# A minibinder against a methylated-DNA–[protein]-cysteine S-methyltransferase

An aspartate on an exposed β-strand distinguished the binding site, offering both a charged side chain and a backbone available for strand pairing. It belonged to the target, a methylated-DNA–[protein]-cysteine S-methyltransferase from Actinomycetota, one of a family of DNA repair proteins. The binder was a 63-residue miniprotein. Every structure and binding outcome described here was predicted by computation, and none was measured.

Target sequence: MIEVAAVDSPVSLLWVAHDEGTIVASTLAGSTHSPTFTPYLDLPLAEKPPTGLVKAIAQAFTHKGTSGLPFDHRIGTDFQRLVWKNCALIPFGETRTYQELAHAIGRPKATRAVGTALGANPFLVLIPCHRVLRADGSLGGFAAGLEAKARLLACEKASTS

Starting binder sequence: MSELEKLKKMLRILEGLDEMGKILKKPQHFWVYSDGEYKHFTEEEVKRLIKEVKKLVKEEEKR

Predicted structure:
Amino acid sequence: MIEVAAVDSPVSLLWVAHDEGTIVASTLAGSTHSPTFTPYLDLPLAEKPPTGLVKAIAQAFTHKGTSGLPFDHRIGTDFQRLVWKNCALIPFGETRTYQELAHAIGRPKATRAVGTALGANPFLVLIPCHRVLRADGSLGGFAAGLEAKARLLACEKASTS
Amino acid sequence: MSELEKLKKMLRILEGLDEMGKILKKPQHFWVYSDGEYKHFTEEEVKRLIKEVKKLVKEEEKR
Repeated sequence: MIEVAAVDSPVSLLWVAHDEGTIVASTLAGSTHSPTFTPYLDLPLAEKPPTGLVKAIAQAFTHKGTSGLPFDHRIGTDFQRLVWKNCALIPFGETRTYQELAHAIGRPKATRAVGTALGANPFLVLIPCHRVLRADGSLGGFAAGLEAKARLLACEKASTS
Repeated sequence: MSELEKLKKMLRILEGLDEMGKILKKPQHFWVYSDGEYKHFTEEEVKRLIKEVKKLVKEEEKR
């Protein structure tokens, strides 16, 4: 049974679709048009979400990061999951380039494919694709828009200073 | 945290709940996890509190 949890984030309210504590998608308020979250918009909000889930999500906005979150490991192609796993290792307050992430997964020439896989990320914010930048420091892309990406990065930087 | 930052945070949460209530097209109640605790709102409470918190934000910005 899939339900939607609401958890605070530094930018806007985070909506998390979960199947009894296993995360299947997430999105930010104001970006509910994300294709990856659209299937979950009609789901019930009636239940208090599991404490373990919401505490783990809240810790994602601290130095602990998101690599330990209970994502549904069946979502995505093998390549997408490899990209997302390595993206989830980027610590709160840090950034990587698309090329650095391509190197980390053993595919140093696959920078464009990495970007495409990050664009398909169904776990917005929780898999922190906002922490991945172009080599020149420019933002690149983000499913919730570049203003939200910049705000997420600014909030993380302020929290680590 | 400043009072203004606390108020803006609450407004951000309430506006997110209001948006989702419009999308779901059903009477709703909401559980939100924030600041280490659960908070509960009915749809009517969200609409009322948005108006109240916006007023408080404006008052705090004038100080």

In the starting model, the binder's first helix formed salt bridges from K9 and R12 to that aspartate, target D8, and continued across a nonpolar patch comprising target L13, W15, L41 and L45. On the binder's first strand, Y33 paired its backbone with target A6 and D8, while Y38 on the second strand lay against target K48, P49 and V54. Each mutant was made from, and compared with, the best design available at that point, here called the template.

## The first helix and its neighbouring strands

The first mutant combined R12→H, I23→L and Y38→N, and its predicted engagement with the target faded sharply. Binder R12 had formed a salt bridge with target D8 and a hydrogen bond to the S9 backbone. The shorter, largely neutral histidine kept neither, although it stayed against S12 and bonded to the L13 backbone. Leucine at binder position 23 left target L41 and only grazed G30 and H33. Asparagine at 38 retained contact with target K48 but lost the tyrosine's packing against P49 and V54 and its hydrogen bonds to P49 and T51. Any of these losses could have contributed, and the starting design remained the template.

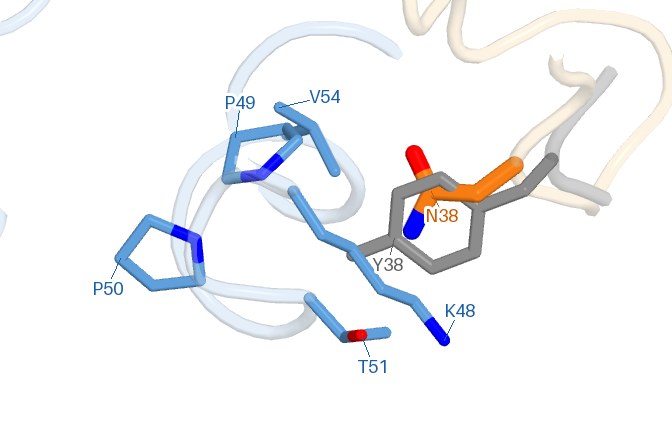
Binder Y38→N beside target K48, P49, T51 and V54, with the old side chain in gray, the new one in orange and target residues in blue. The close-ups each come from a single predicted structure, whose polar contacts are dashed; a bond that most other predictions lack is treated as absent in the text.

Introduced into the template, L24→R produced a predicted gain in binding. The leucine, near the end of the binder's first helix, had rested against target D42. Arginine kept that contact, added L45 and donated hydrogen bonds to the backbone of L41 and L43. This target loop probably suited a long side chain with an aliphatic stem for packing and a polar tip for exposed carbonyls. Binder I23 also reached target D42, while Y33 lost contact with A58. The mutant became the template.

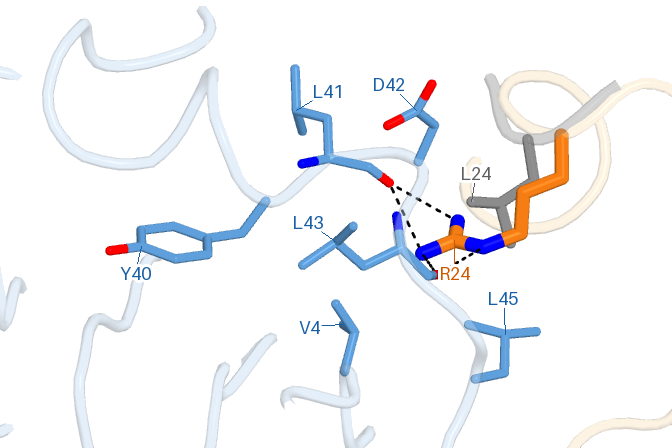
Binder L24→R with target L41, D42, L43 and L45.

For K22→R, modelled binding was on par with that of the template. Although it lay in the same helix, binder position 22 made no persistent target contact as either lysine or arginine. The exchange preserved charge away from the interface and was not retained.

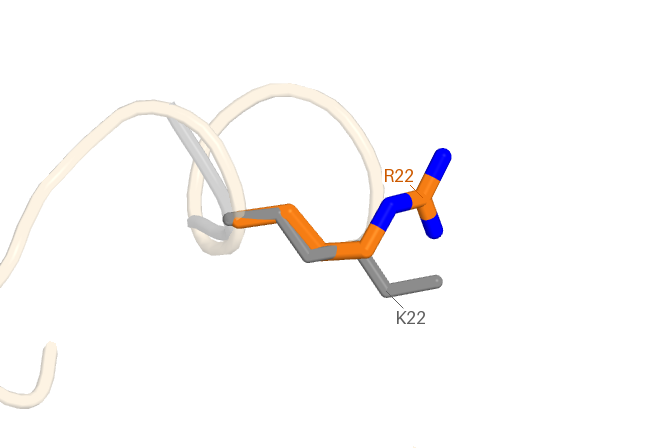
Binder K22→R, with no target residue near enough to be drawn.

With M20→L, the binder's predicted hold on the target loosened greatly. From the first helix, methionine had touched target A6, W15 and L45. Leucine kept W15 and L45 but no longer reached A6, and binder I23 lost its contact with target D42. Since both side chains are hydrophobic, the difference probably lay in shape, with flexible, unbranched methionine fitting where leucine fitted poorly. M20 was kept.

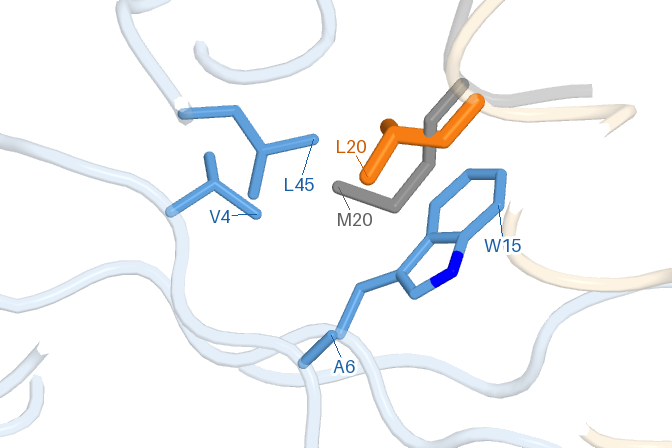
Binder M20→L with target A6, W15 and L45.

K26→R was predicted to preserve affinity. This position lay in the binder loop following the first helix, and neither lysine nor arginine contacted the target consistently in these models. The template was left unchanged.

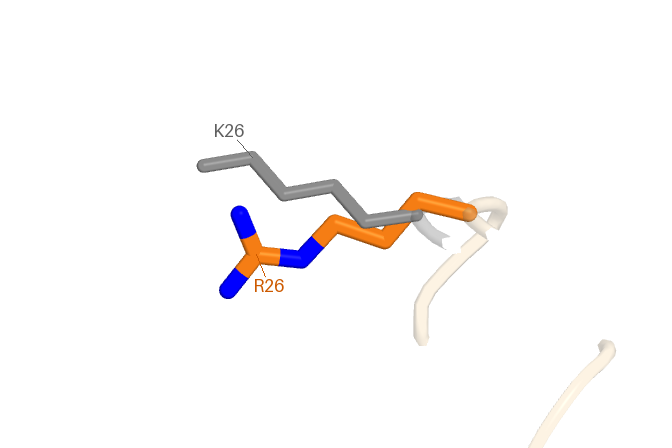
Binder K26→R, shown without target residues because none lay close enough.

## The surface around target W15 and L45

The F30→K mutant's engagement with the target was expected to weaken markedly. Phenylalanine on the binder's first strand had lain against target L45, which lysine scarcely touched. Binder M20 also lost target A6, although Y33 gained V7. A flexible, charged side chain was presumably a poor substitute for an aromatic ring on this nonpolar surface, and F30 stayed.

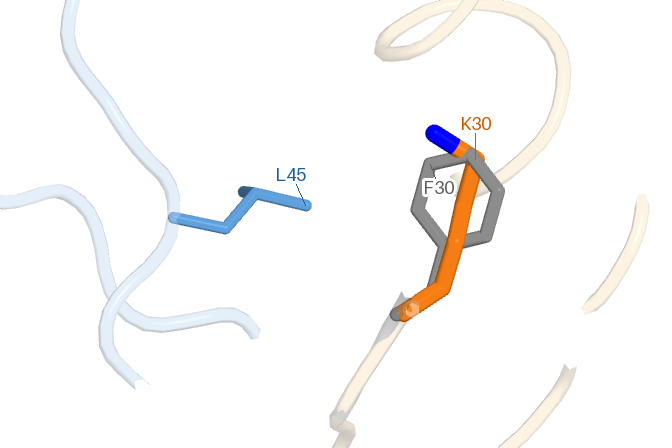
Binder F30→K beside target L45.

Placed in the template, E19→K caused a large predicted loss of binding. The glutamate, in the binder's first helix, had contacted target W15 and accepted a hydrogen bond from the G30 backbone. Lysine merely rested against G30, and binder M20 and I23 lost target A6 and D42, respectively. Its ammonium group cannot accept a hydrogen bond, which may explain part of the loss. The replacement was discarded.

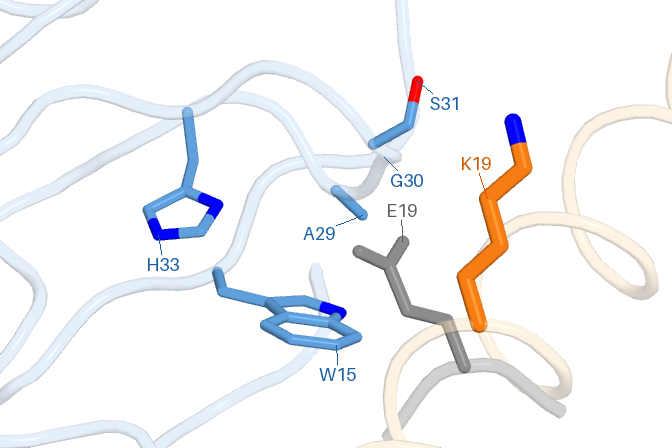
Binder E19→K with target W15, A29, G30, S31 and H33.

The next mutant carried E19→Y, I23→V and R24→L, and its computed binding was weaker than the template's. Tyrosine spread along the target loop from A29 to H33 and hydrogen-bonded to H33, in place of the glutamate's bond to G30. The smaller valine kept target L41 but lost W15 and D42, while leucine at 24 touched L41 and L45 without the arginine's backbone hydrogen bonds. Surrounding contacts also shifted, with binder L17 gaining target W15 and M20 losing A6 and L45. The tyrosine's own effect could not be separated from these changes, and none of the replacements was kept.

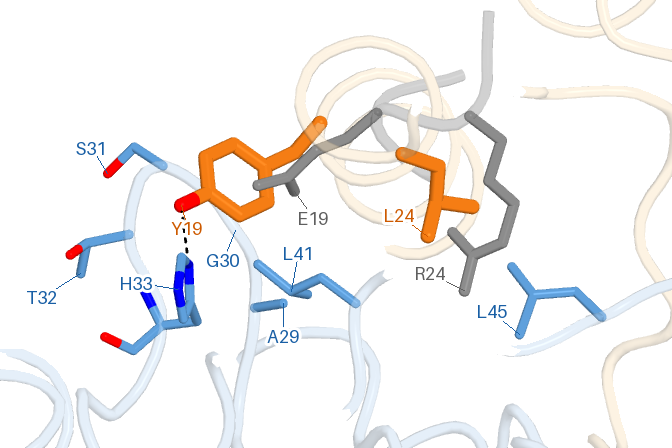
Binder E19→Y and R24→L with target residues A29 to H33, L41 and L45.

With M20→V, S34→Y and Y38→V together, the predicted hold slackened drastically, and the binder could not be placed reliably on the target. In the template, M20 had contacted target A6, W15 and L45, S34 on the first strand had hydrogen-bonded to D8, and Y38 had engaged K48, P49, T51 and V54. Shortening two large side chains while enlarging a small one plausibly disturbed several regions at once, but no new contacts could be assigned. The template stood.

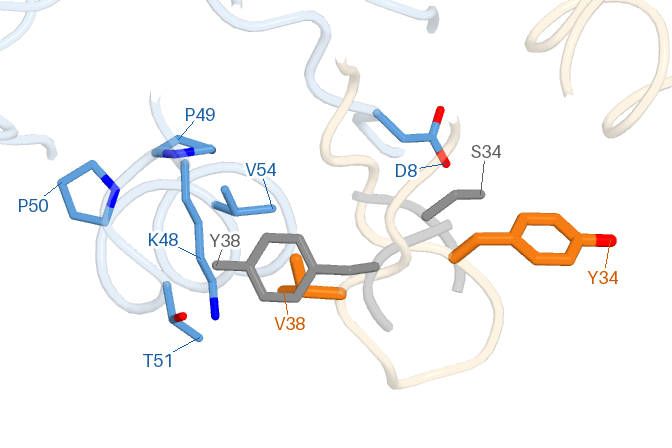
Binder Y38→V and S34→Y with target D8, K48, P49, T51 and V54.

## The helix end and connecting loop

Q28→E was predicted to enhance affinity. Glutamine in the binder's connecting loop had touched target L45, whereas glutamate made no lasting target contact, so the contacts did not explain the gain. An effect of the added negative charge on this lysine-rich loop was possible but unproven. The mutant became the template.

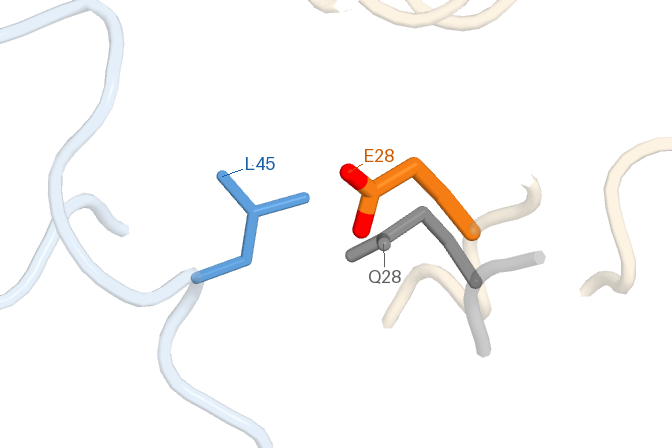
Binder Q28→E near target L45.

In the mutant bearing K8→E, G21→A and E28→V, modelled engagement declined. Binder positions 8 and 21 in the helix and 28 in the loop had no consistent target contact before or after replacement. Elsewhere, binder R12 lost target V11, and E19 lost its hydrogen bond to the G30 backbone. The effect therefore appeared indirect and could not be traced to one replacement. All three were dropped.

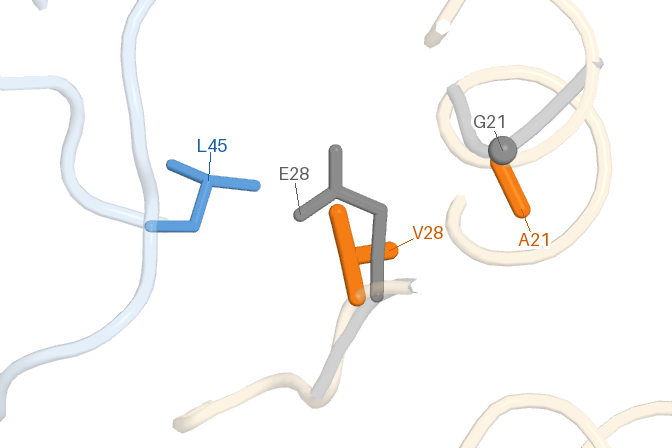
Binder E28→V and G21→A, with target L45.

Introducing R24→N lowered predicted binding. Asparagine still touched target D42 and bonded to the L43 backbone, but lost the hydrogen bond to L41 and the contact with L45, which binder P27 now touched. The shorter polar side chain apparently reproduced only part of the arginine's role, and R24 was retained.

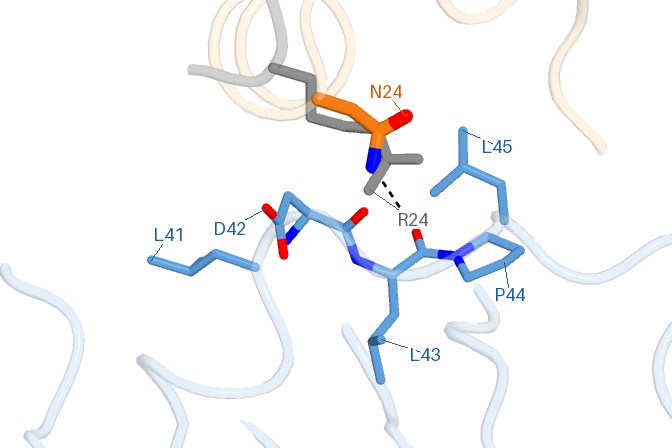
Binder R24→N with target L41, D42, L43 and L45.

When R24→L was assessed alone, computed binding was much weaker than that of the template. Leucine settled against target V4, W15, L41 and L45, but could not hydrogen-bond to the loop backbone. Together with the asparagine mutant and the original gain from arginine, this suggested that hydrogen bonding at sufficient reach mattered more here than added hydrophobic contact. The template again kept R24.

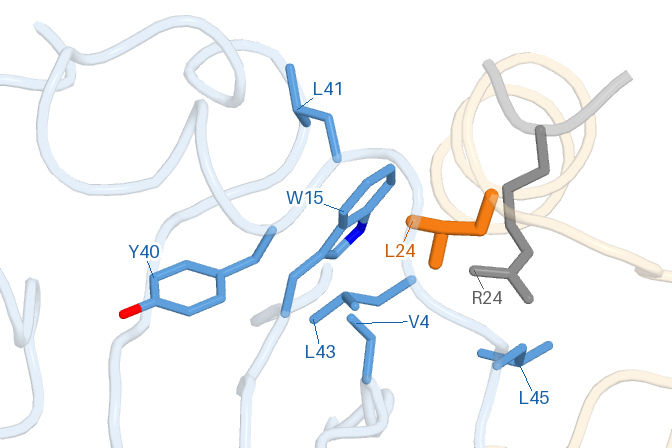
Binder R24→L with target V4, W15, L41, L43 and L45, the old binder being superimposed on the new pose.

## Contacts with target D8, D42 and their neighbours

With R24→I, E28→L and Y33→F, the binder's grip was predicted to loosen considerably. Isoleucine touched only target L41 and formed none of the arginine's hydrogen bonds, while position 28 remained out of contact. Phenylalanine at 33 preserved the backbone pairing with target A6 and D8 and the contact with V54, but lost V7. Binder R12 also lost target V11. Removal of R24 was a plausible cause given the single mutants, so the value of the Y33 hydroxyl remained unresolved. The mutant was set aside.

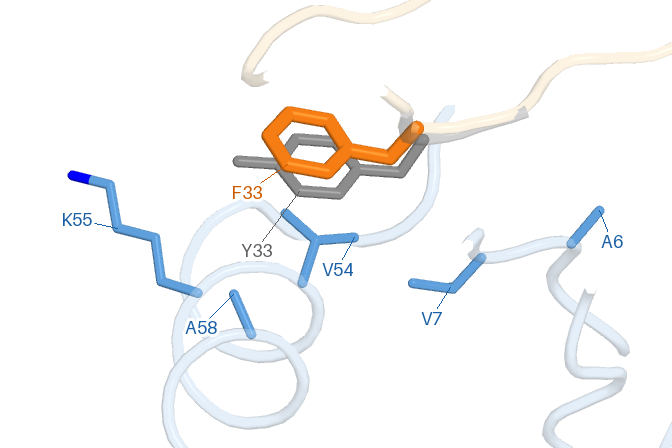
Binder Y33→F with target A6, V7, V54, K55 and A58.

The combination of G21→A, K25→G and K26→R was computed to raise affinity. Binder positions 21 and 25 stayed clear of the target, but R26 formed a salt bridge with target D42 that the lysine had not made. K26→R alone had been neutral in an earlier template, and G21→A had appeared in a weaker mutant. Alanine may have steadied the helix and glycine may have let the loop turn toward D42, although no single replacement could be credited. All three were carried forward.

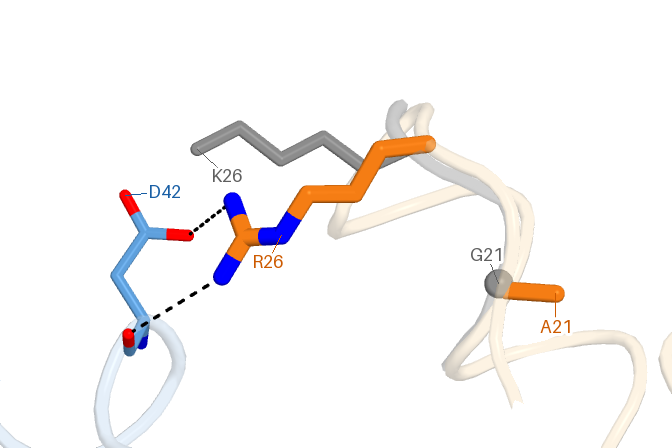
Binder K26→R and G21→A, with target D42.

The mutant combining R12→M, E28→Q and S34→V showed a steep fall in predicted engagement. Methionine remained against target V11 and S12 but lost P10, the D8 salt bridge and the S9 backbone hydrogen bond. Valine at 34 touched target D8 without the serine's hydrogen bond, and glutamine lost the L45 contact that E28 made in this template. Binder I13 also left target D8, and E19 lost a hydrogen bond to T32, although M20 gained L45 and I23 gained W15. Stripping polar partners from D8 was a likely but unisolated cause, and the template was retained.

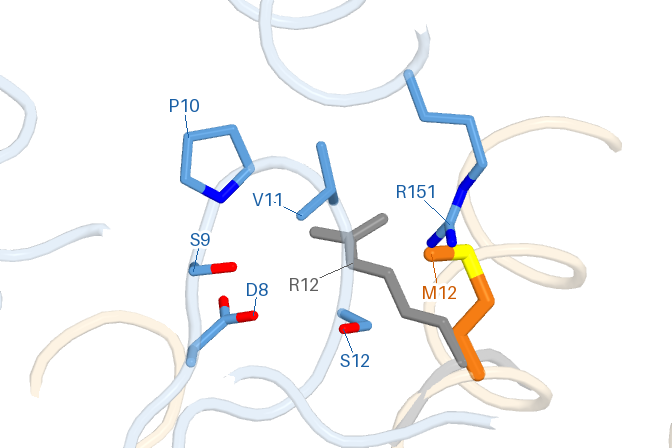
Binder R12→M with target D8, S9, P10, V11 and S12.

## What the site favored

The best design overall differed from the start by G21→A, L24→R, K25→G, K26→R and Q28→E. Its interface was modelled with confidence, and its predicted binding was far stronger than that of the starting design.

Final binder sequence: MSELEKLKKMLRILEGLDEMAKIRGRPEHFWVYSDGEYKHFTEEEVKRLIKEVKKLVKEEEKR

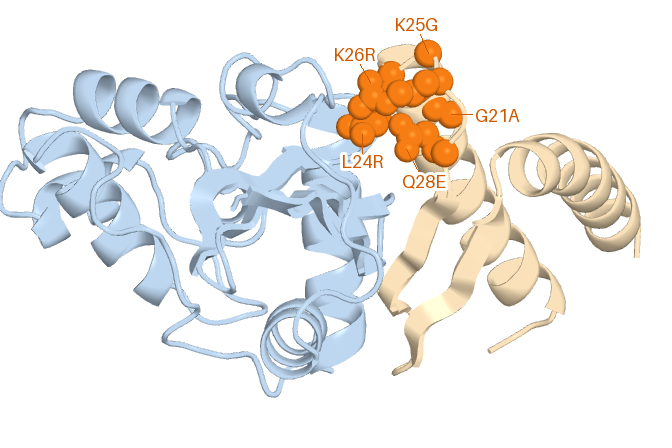
The whole final complex, with the target in pale blue, the binder in pale orange and side chains differing from the start as orange spheres.

The predictions favored a hydrophobic centre bordered by specific polar contacts. Single replacements gave the clearest support for flexible methionine at binder position 20 against target W15, aromatic F30 against L45, hydrogen-bond-accepting E19 beside G30, and long, hydrogen-bond-donating R24 at the backbone of L41 and L43. Glutamate was preferred to glutamine at binder position 28, for reasons that remained unclear.

Other features were supported only by combined mutants or by the modelled structure. Target D8 was met by basic K9 and R12, the small hydroxyl of S34 and the backbone of Y33. Binder I23 covered target L41, Y38 supplied a ring and hydrogen bonding near P49 and T51, and R26 paired with D42 in the context of A21 and G25. The predictions argued against branched side chains at binder position 20, lysine at 19 or 30, short or purely hydrophobic residues at 24, and the removal of polar partners from target D8.